# Tuning an antibody against a Caloramator protein, swap by swap

The target, a putative Se/S carrier protein-like domain-containing protein from Caloramator (possibly one domain of it): MQYIVTFYTQNGAFKFQRFLRDKGIDVKLMPTPRVLSSSCGISAAFEYEEDITGFIIEEVDAIYKRNNNQYNLVYRD

The starting antibody Fv: VH: EVQLQQSGPELVKPGASVKMSCKASGYTFTDNIMHWNKQSHGKSLEWIGYIIPGNGEAGYNHKFKGKATLTVDKSSSTAYMDVRTLTSEDSAVYYCGRNGDDDLDYWGQGTTLTVSS VL: DVLMTQTPLSLPVSLGDQASISCRSSQTLQNSDGNTYLEWYLQKPGQSPKLLIYKVSDRASGVPDRFSGSGSGTDFTLKISRVEAEDLGVYYCFQDLFGQLTFGGGTKLEIK

This is the structural model for those sequences.
């Protein structure tokens, strides 16, 4: 499953990427797609097959599941 | 005022590489993503990729992966693009553009690259 | 990748004419929320592109109502009801649904 994460700040996105990297999960930072709202314009993309609730840090604004060109909200702070 | 000052025109031989620059001023360089675009003569803009100056992470249009490499130097507020293994197809004007709140709000003046034998 | 195909590439007009510009995407730009995320930009000579229309038909702030967008799925149209000199330039359709930016080929609106 592919997930897209939005943040309140750029530093939040950097922190999230490092946090998941320390767990062995590759995270790609990217410009927020226009279809999604974002406070800082940077989003994180990662793939994961299990429960993601342990990845929600304070800086996370929202998490979307991405299927092809569709985005479905999973979490909103 | 925000300015993006790009390096001067380049005339290079096929097979060479070129590194062009985009120096930012008038804002905090690490606050905004920087994009690069290519405009071949008489053709539309093609998006090359982006770079996040805060951590140096870049992403690329699939068509330019392996052809272009984006980097930044935070201490000089400068973004760079390397274009390798040049062919005549790489002859174009290359633009840097700042990612604003809703659009690419400030653009450099462009760097003309001519690849000629 | 999403391909964005515009027609015509050049559109010569007289001032006061109606103009119509077409854009076709290789994939649907409709999201699961029911909205369609297709934008139009105008690049006037010597200027950066500026947003005209978003979500197919919504005018950006300050855009005159002589500009209208329509379409659905993969087929979209921008119309200008009465062309003025300030409308001349290159029009691009645009999408950013996957984090990749894709411009259409551009349509140059120019005087006959």
């Amino acid at each position: 499953m592919q997930y897209i994460v939005t943040f309140y700040t750029q530093n939040g996105a950097f922190k999230f990427q490092r946090f998941l990297r320390d767990k062995g999960i590759d995270v790609k930072l990217m410009p927020t797609p226009r279809v999604l709202s974002s406070s800082c314009g940077i989003s994180a993309a990662f793939e994961y097959e299990e429960d993601i609730t342990g990845f929600i840090i304070e800086e996370v604004d929202a998490i979307y599941k991405r299927n092809n060109n569709q985005y479905n909200l999973v979490y909103r702070d | 005022e925000v300015q993006l000052q790009q390096s001067g025109p380049e005339l290079v031989k096929p097979g060479a590489s070129v590194k062009m620059s985009c120096k930012a001023s008038g804002y905090t360089f690490t606050d905004n993503i920087m994009h690069w675009n290519k405009q071949s003569h008489g053709k539309s803009l093609e998006w090359i990729g982006y770079i996040i100056p805060g951590n140096g992470e870049a992403g690329y249009n699939h068509k330019f992966k392996g052809k272009a490499t984006l980097t930044v130097d935070k201490s000089s507020s400068t973004a760079y693009m390397d274009v390798r293994t040049l062919t005549s197809e790489d002859s174009a004007v290359y633009y840097c553009g700042r990612n604003g709140d809703d659009d690419l709000d400030y653009w450099g003046q462009g760097t003309t690259l001519t690849v000629s034998s | 990748d999403v391909l964005m195909t515009q027609t015509p590439l050049s559109l010569p007009v007289s001032l006061g004419d109606q103009a119509s510009i077409s854009c076709r995407s290789s994939q649907t730009l409709q999201n699961s929320d029911g909205n369609t995320y297709l934008e139009w930009y105008l690049q006037k000579p010597g200027q950066s592109p500026k947003l005209l229309i978003y979500k197919v038909s919504d005018r950006a702030s300050g855009v005159p109502d002589r500009f209208s967008g329509s379409g659905s799925g993969t087929d979209f149209t921008l119309k200008i009801s009465r062309v003025e000199a300030e409308d001349l330039g290159v029009y691009y359709c645009f999408q950013d649904l996957f984090g990749q930016l894709t411009f259409g080929g551009g349509t140059k609106l120019e005087i006959k």

HC and LC mark the antibody's heavy and light chains, each numbered sequentially. All structures and outcomes here are computed predictions, and none has been measured.

At the start, the heavy chain meets target F14 on a helix and L29, M30, P31 and I42 on strands, while HC E57 forms a salt bridge with target K28. The light chain covers target V35, R66, N69 and Y71. Both chains reach target R34, in a loop.

## LC F94W

This variant is expected to be a much weaker binder than the starting parent sequence. LC F94, in CDR-L3, lies near target R34 without making steady contact, and with tryptophan there the antibody cannot be placed reliably. The larger ring may crowd its neighbours, so phenylalanine stays.

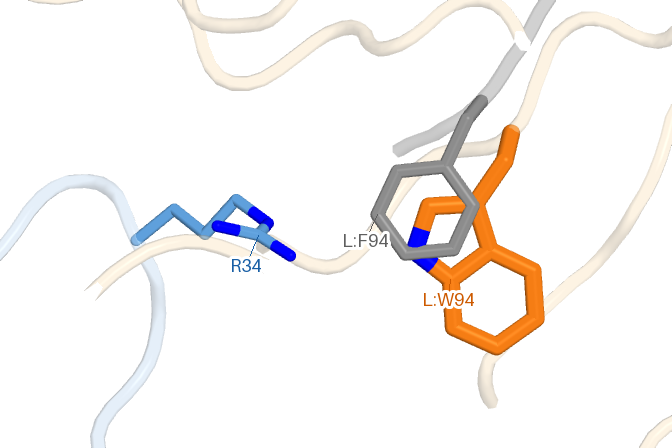
LC F94W overlaid on the parent's pose near target R34, with the old side chain gray, the new one orange and target residues blue. Only one of the repeated predictions is pictured each time, with dashes for its possible hydrogen bonds; the discussion ignores those that don't recur across predictions.

## HC N99E + LC F98D

Predicted affinity is much higher, and both swaps enter the parent sequence. In CDR-H3, HC N99 has no steady contact, whereas glutamate grazes target P31 and G41. LC D98 keeps the backbone hydrogen bond to target R66 but gives up phenylalanine's packing against N69. HC D31 also loses its backbone bond to target Q10.

These contacts don't explain the gain. Negative charge may suit a site containing R34 and R66, but neither swap can be credited alone.

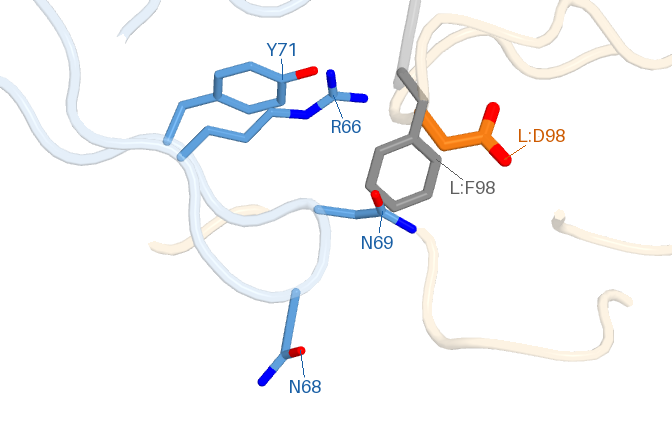
LC F98D with target R66, N68, N69 and Y71.

## HC I52T

The modelled interaction gets much weaker, and the swap is dropped. HC I52, in CDR-H2, nestles against target F14, L29 and I42, while the threonine variant has no dependable pose. A smaller, polar side chain probably fits this hydrophobic patch poorly.

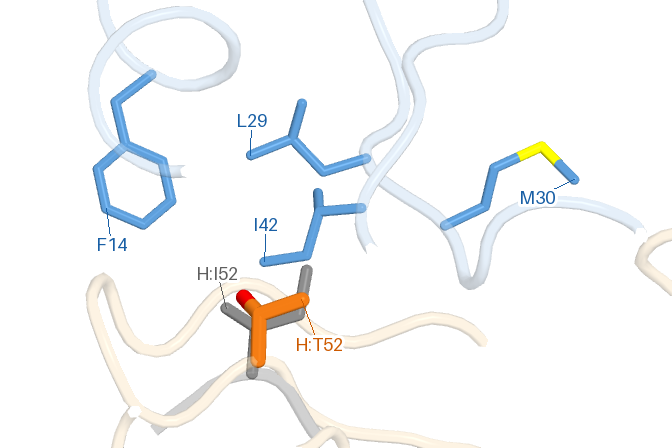
HC I52T with target F14, L29, M30 and I42.

## HC E99A + LC Q30L

With this pair, predicted affinity falls far below that of the parent sequence, which stands. HC E99 brushes target P31 and G41, and LC Q30, in CDR-L1, bonds through its backbone to target Q70. After the swaps, the binding geometry is uncertain. Losing the acid could matter, but so could the leucine.

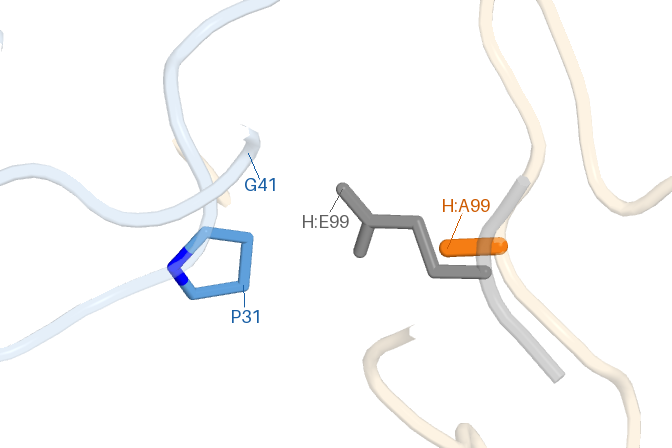
HC E99A with target P31 and G41.

## HC N55D

Aspartate is expected to make a far weaker binder and is not kept. HC N55, in CDR-H2, rests against target F14, and the variant yields no trustworthy complex. The two side chains are nearly the same shape, which suggests that charge beside the aromatic ring is the problem.

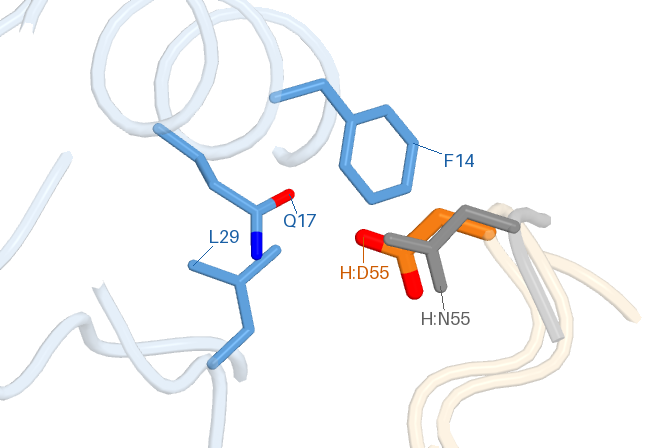
HC N55D overlaid on the parent's pose, with target F14, Q17 and L29.

## HC D102L

The modelled interaction gets stronger, and leucine joins the parent sequence. This CDR-H3 position hydrogen-bonds to target R34 through its backbone, and the bond survives the change of side chain. LC Y41 also gains a hydrogen bond to that arginine. The benefit may therefore be indirect, arising from how the chains settle around it.

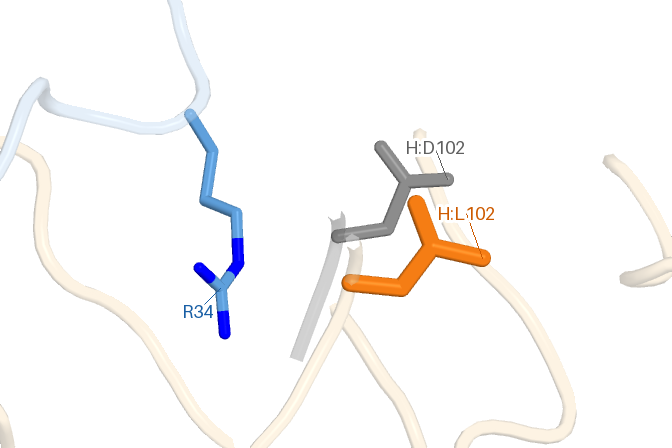
HC D102L with target R34.

## HC D31P + HC I33T + HC L102P

Predicted affinity is much lower, so all three are discarded. In CDR-H1 of the parent sequence, HC D31 skims target Q10 and HC I33 presses against target P31 and I42. The variant has no clear placement. Threonine may weaken that packing, and proline could distort either loop, including the HC 102 backbone that bonds to target R34.

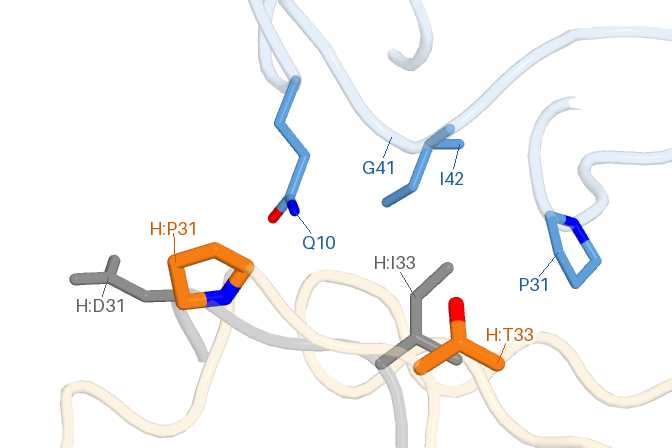
HC I33T and HC D31P with target Q10, P31, G41 and I42.

## LC N35K + LC L97I

Predicted affinity is about the same, and the parent sequence stays. LC 35, in CDR-L1, makes no steady contact as either residue. In CDR-L3, isoleucine retains leucine's packing against target N69 and backbone bond to Y71, but loses the packing against V35 and Y71 and the backbone bond to R66. The contacts don't reveal why this costs so little.

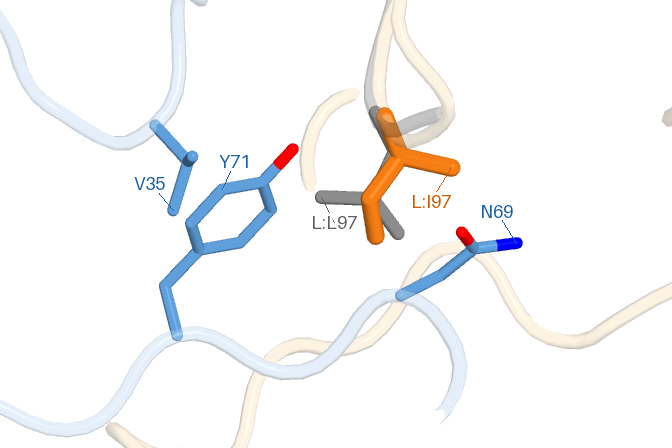
LC L97I with target V35, N69 and Y71.

## LC N35K

On its own, this swap leaves the modelled interaction essentially unchanged and is not adopted. Neither asparagine nor lysine steadily engages the target. That suggests LC L97I is also roughly neutral in the previous variant.

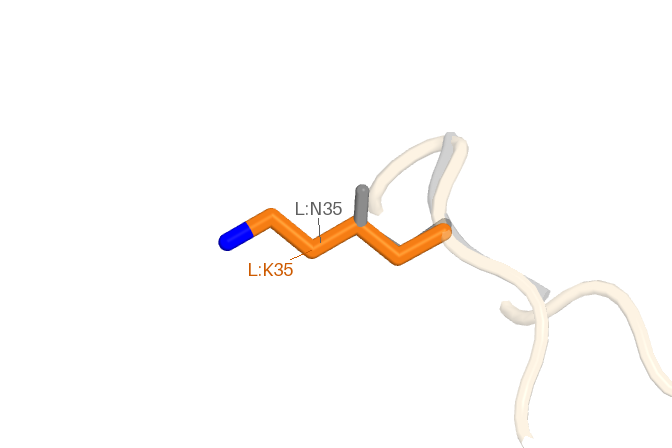
LC N35K, with no target residue close enough to draw.

## HC N55Y + HC E99F + LC D98Y

A much weaker binder is expected, and the parent sequence holds. Before the swaps, HC N55 touches target F14 and hydrogen-bonds to Q17, HC E99 grazes target P31 and G41, and the LC D98 backbone bonds to target R66. Afterwards, no convincing arrangement emerges. Aromatic bulk, the loss of both acids, or the two together could be responsible.

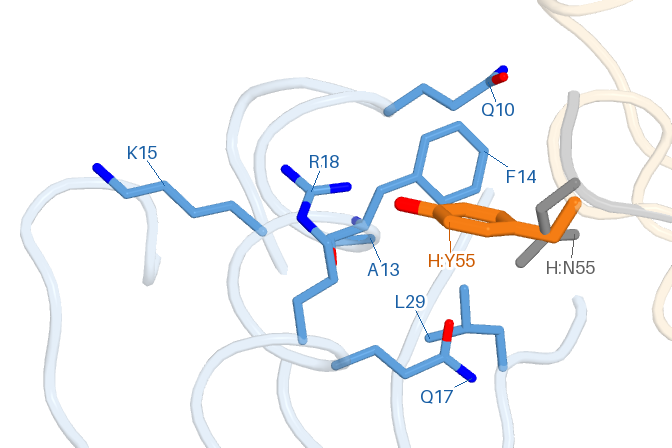
HC N55Y overlaid on the parent's pose, with nearby target residues including F14, Q17 and L29.

## HC Y50T + LC N31D

The modelled interaction weakens sharply, and neither swap is retained. HC Y50, in CDR-H2, lies across target L29, M30 and P31 and hydrogen-bonds to the L29 backbone. LC N31, in CDR-L1, touches target V35 and bonds to the Y71 backbone.

The variant's pose is unresolved. Threonine lacks tyrosine's reach, and aspartate cannot donate a hydrogen bond as asparagine does, so either could be at fault.

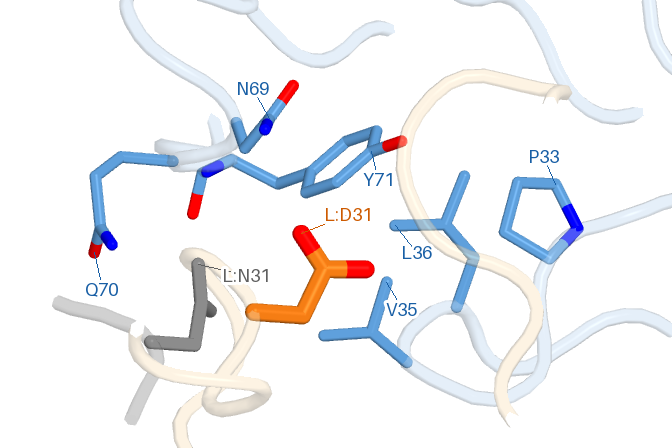
LC N31D overlaid on the parent's pose, with nearby target residues including V35, Q70 and Y71.

## HC D31S + LC N35K + LC F94I

This variant is expected to be a stronger binder and becomes the parent sequence. HC 31 still only skims target Q10, LC K35 now brushes target V35, and LC I94 loses phenylalanine's faint contact with target R34.

The arginine changes partners, gaining a salt bridge with HC E99 while losing LC E39's packing and LC Y41's hydrogen bond. A smaller residue at LC 94 may allow this, which would fit the earlier tryptophan result. LC N35K does little alone, but the other two swaps are not isolated.

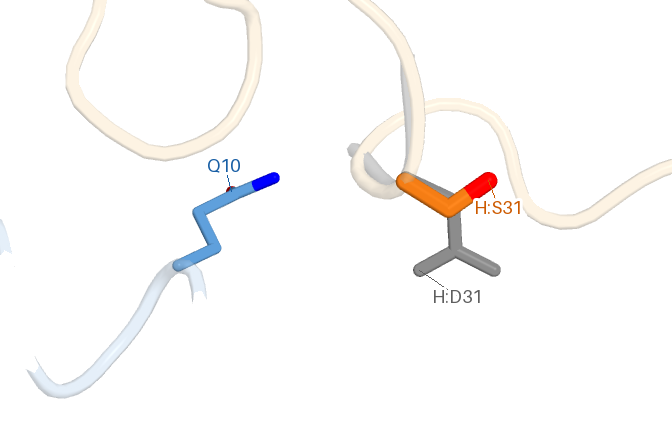
HC D31S with target Q10.

## HC G100D + HC L102M + LC T36D

Predicted affinity is lower, so the parent sequence is unchanged. The aspartates lose the light contacts of HC G100 (CDR-H3) with target R34 and of LC T36 (CDR-L1) with target V35. Where HC L102 now only grazes target R34, methionine makes a backbone bond to it and lies against T32 and S38.

Elsewhere, HC H35 gains packing against target P31, and LC E39 against target R34, whose salt bridge moves from HC E99 to LC D96. Losing the HC E99 pairing may outweigh the added contacts.

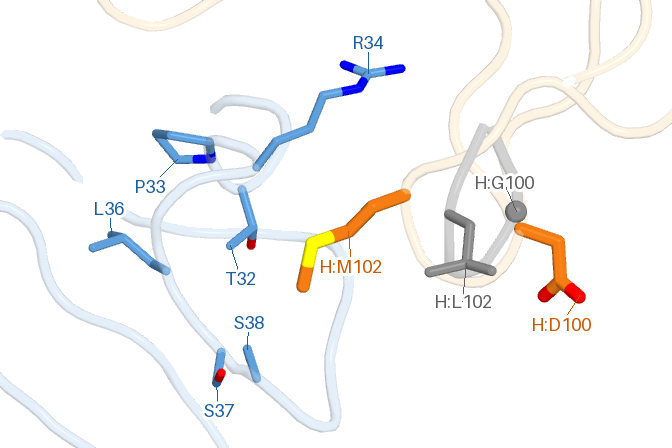
HC L102M and HC G100D, with the parent overlaid on the variant's pose, near target residues including T32, R34 and S38.

## LC D96E

The modelled interaction gets far weaker, and aspartate remains. LC D96, in CDR-L3, fits against target P33 and R34 and hydrogen-bonds to the R34 backbone. With glutamate, the antibody finds no reliable position. Since the charge is the same, the extra length probably spoils a close fit.

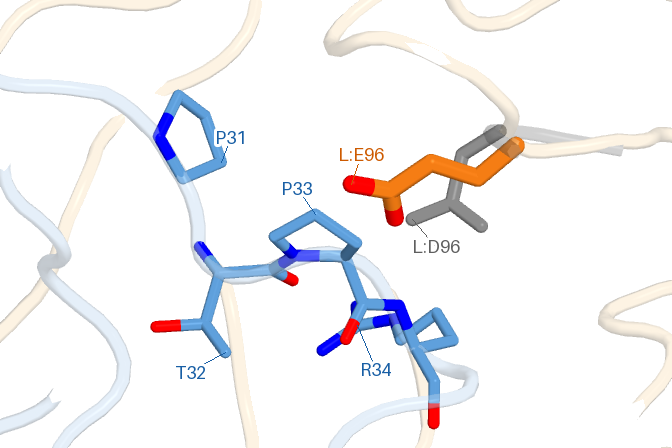
LC D96E overlaid on the parent's pose, with target P31, T32, P33 and R34.

## HC H35S + HC Y50F + LC L97T

Predicted affinity drops steeply, and these swaps are left behind. In the parent sequence, HC H35 (CDR-H1) brushes target P31, HC Y50 bonds to the target L29 backbone, and LC L97 sits against target V35, N69 and Y71. The variant's contacts cannot be read with confidence. Phenylalanine lacks tyrosine's bonding hydroxyl and the other replacements are smaller, so any of them could contribute.

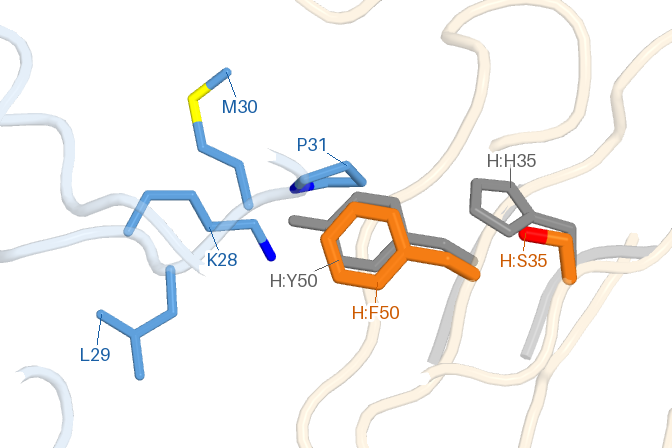
HC Y50F and HC H35S overlaid on the parent's pose, with target K28, L29, M30 and P31.

## The resulting design

The best design carries HC D31S + HC N99E + HC D102L + LC N35K + LC F94I + LC F98D. Its interface is confidently modelled, and its predicted affinity is much higher than the starting antibody's.

Its sequence: VH: EVQLQQSGPELVKPGASVKMSCKASGYTFTSNIMHWNKQSHGKSLEWIGYIIPGNGEAGYNHKFKGKATLTVDKSSSTAYMDVRTLTSEDSAVYYCGREGDLDLDYWGQGTTLTVSS VL: DVLMTQTPLSLPVSLGDQASISCRSSQTLQNSDGKTYLEWYLQKPGQSPKLLIYKVSDRASGVPDRFSGSGSGTDFTLKISRVEAEDLGVYYCIQDLDGQLTFGGGTKLEIK

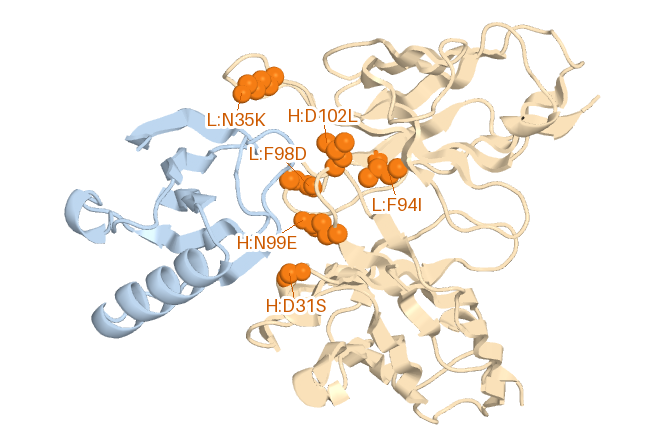
The final complex, with the target pale blue, the antibody pale orange and side chains that differ from the start as orange spheres.

## What this target wants

Against target F14, L29, M30, P31 and I42, the predictions favor hydrophobic packing from HC I33, HC Y50 and HC I52, with neutral HC N55 alongside. Single swaps support HC I52 and HC N55 most directly. HC E57 pairs with target K28 but is never varied.

Around target R34, they favor a short acid at LC 96 and a glutamate at HC 99 that can form a salt bridge, though the latter is only tested in combinations. At HC 102, leucine is preferred to aspartate.

Along target V35 and the stretch from R66 to N72, the favored design uses hydrogen bonds from LC Q27, LC Q30, LC N31 and LC S32, an aliphatic side chain at LC 97, and the backbone of LC D98.

The predictions argue against a small polar residue at HC 52, negative charge at HC 55, extra length at LC 96 and extra bulk at LC 94. Loop prolines, added aromatics and replacements of HC Y50 also look risky, though that evidence comes only from combined swaps.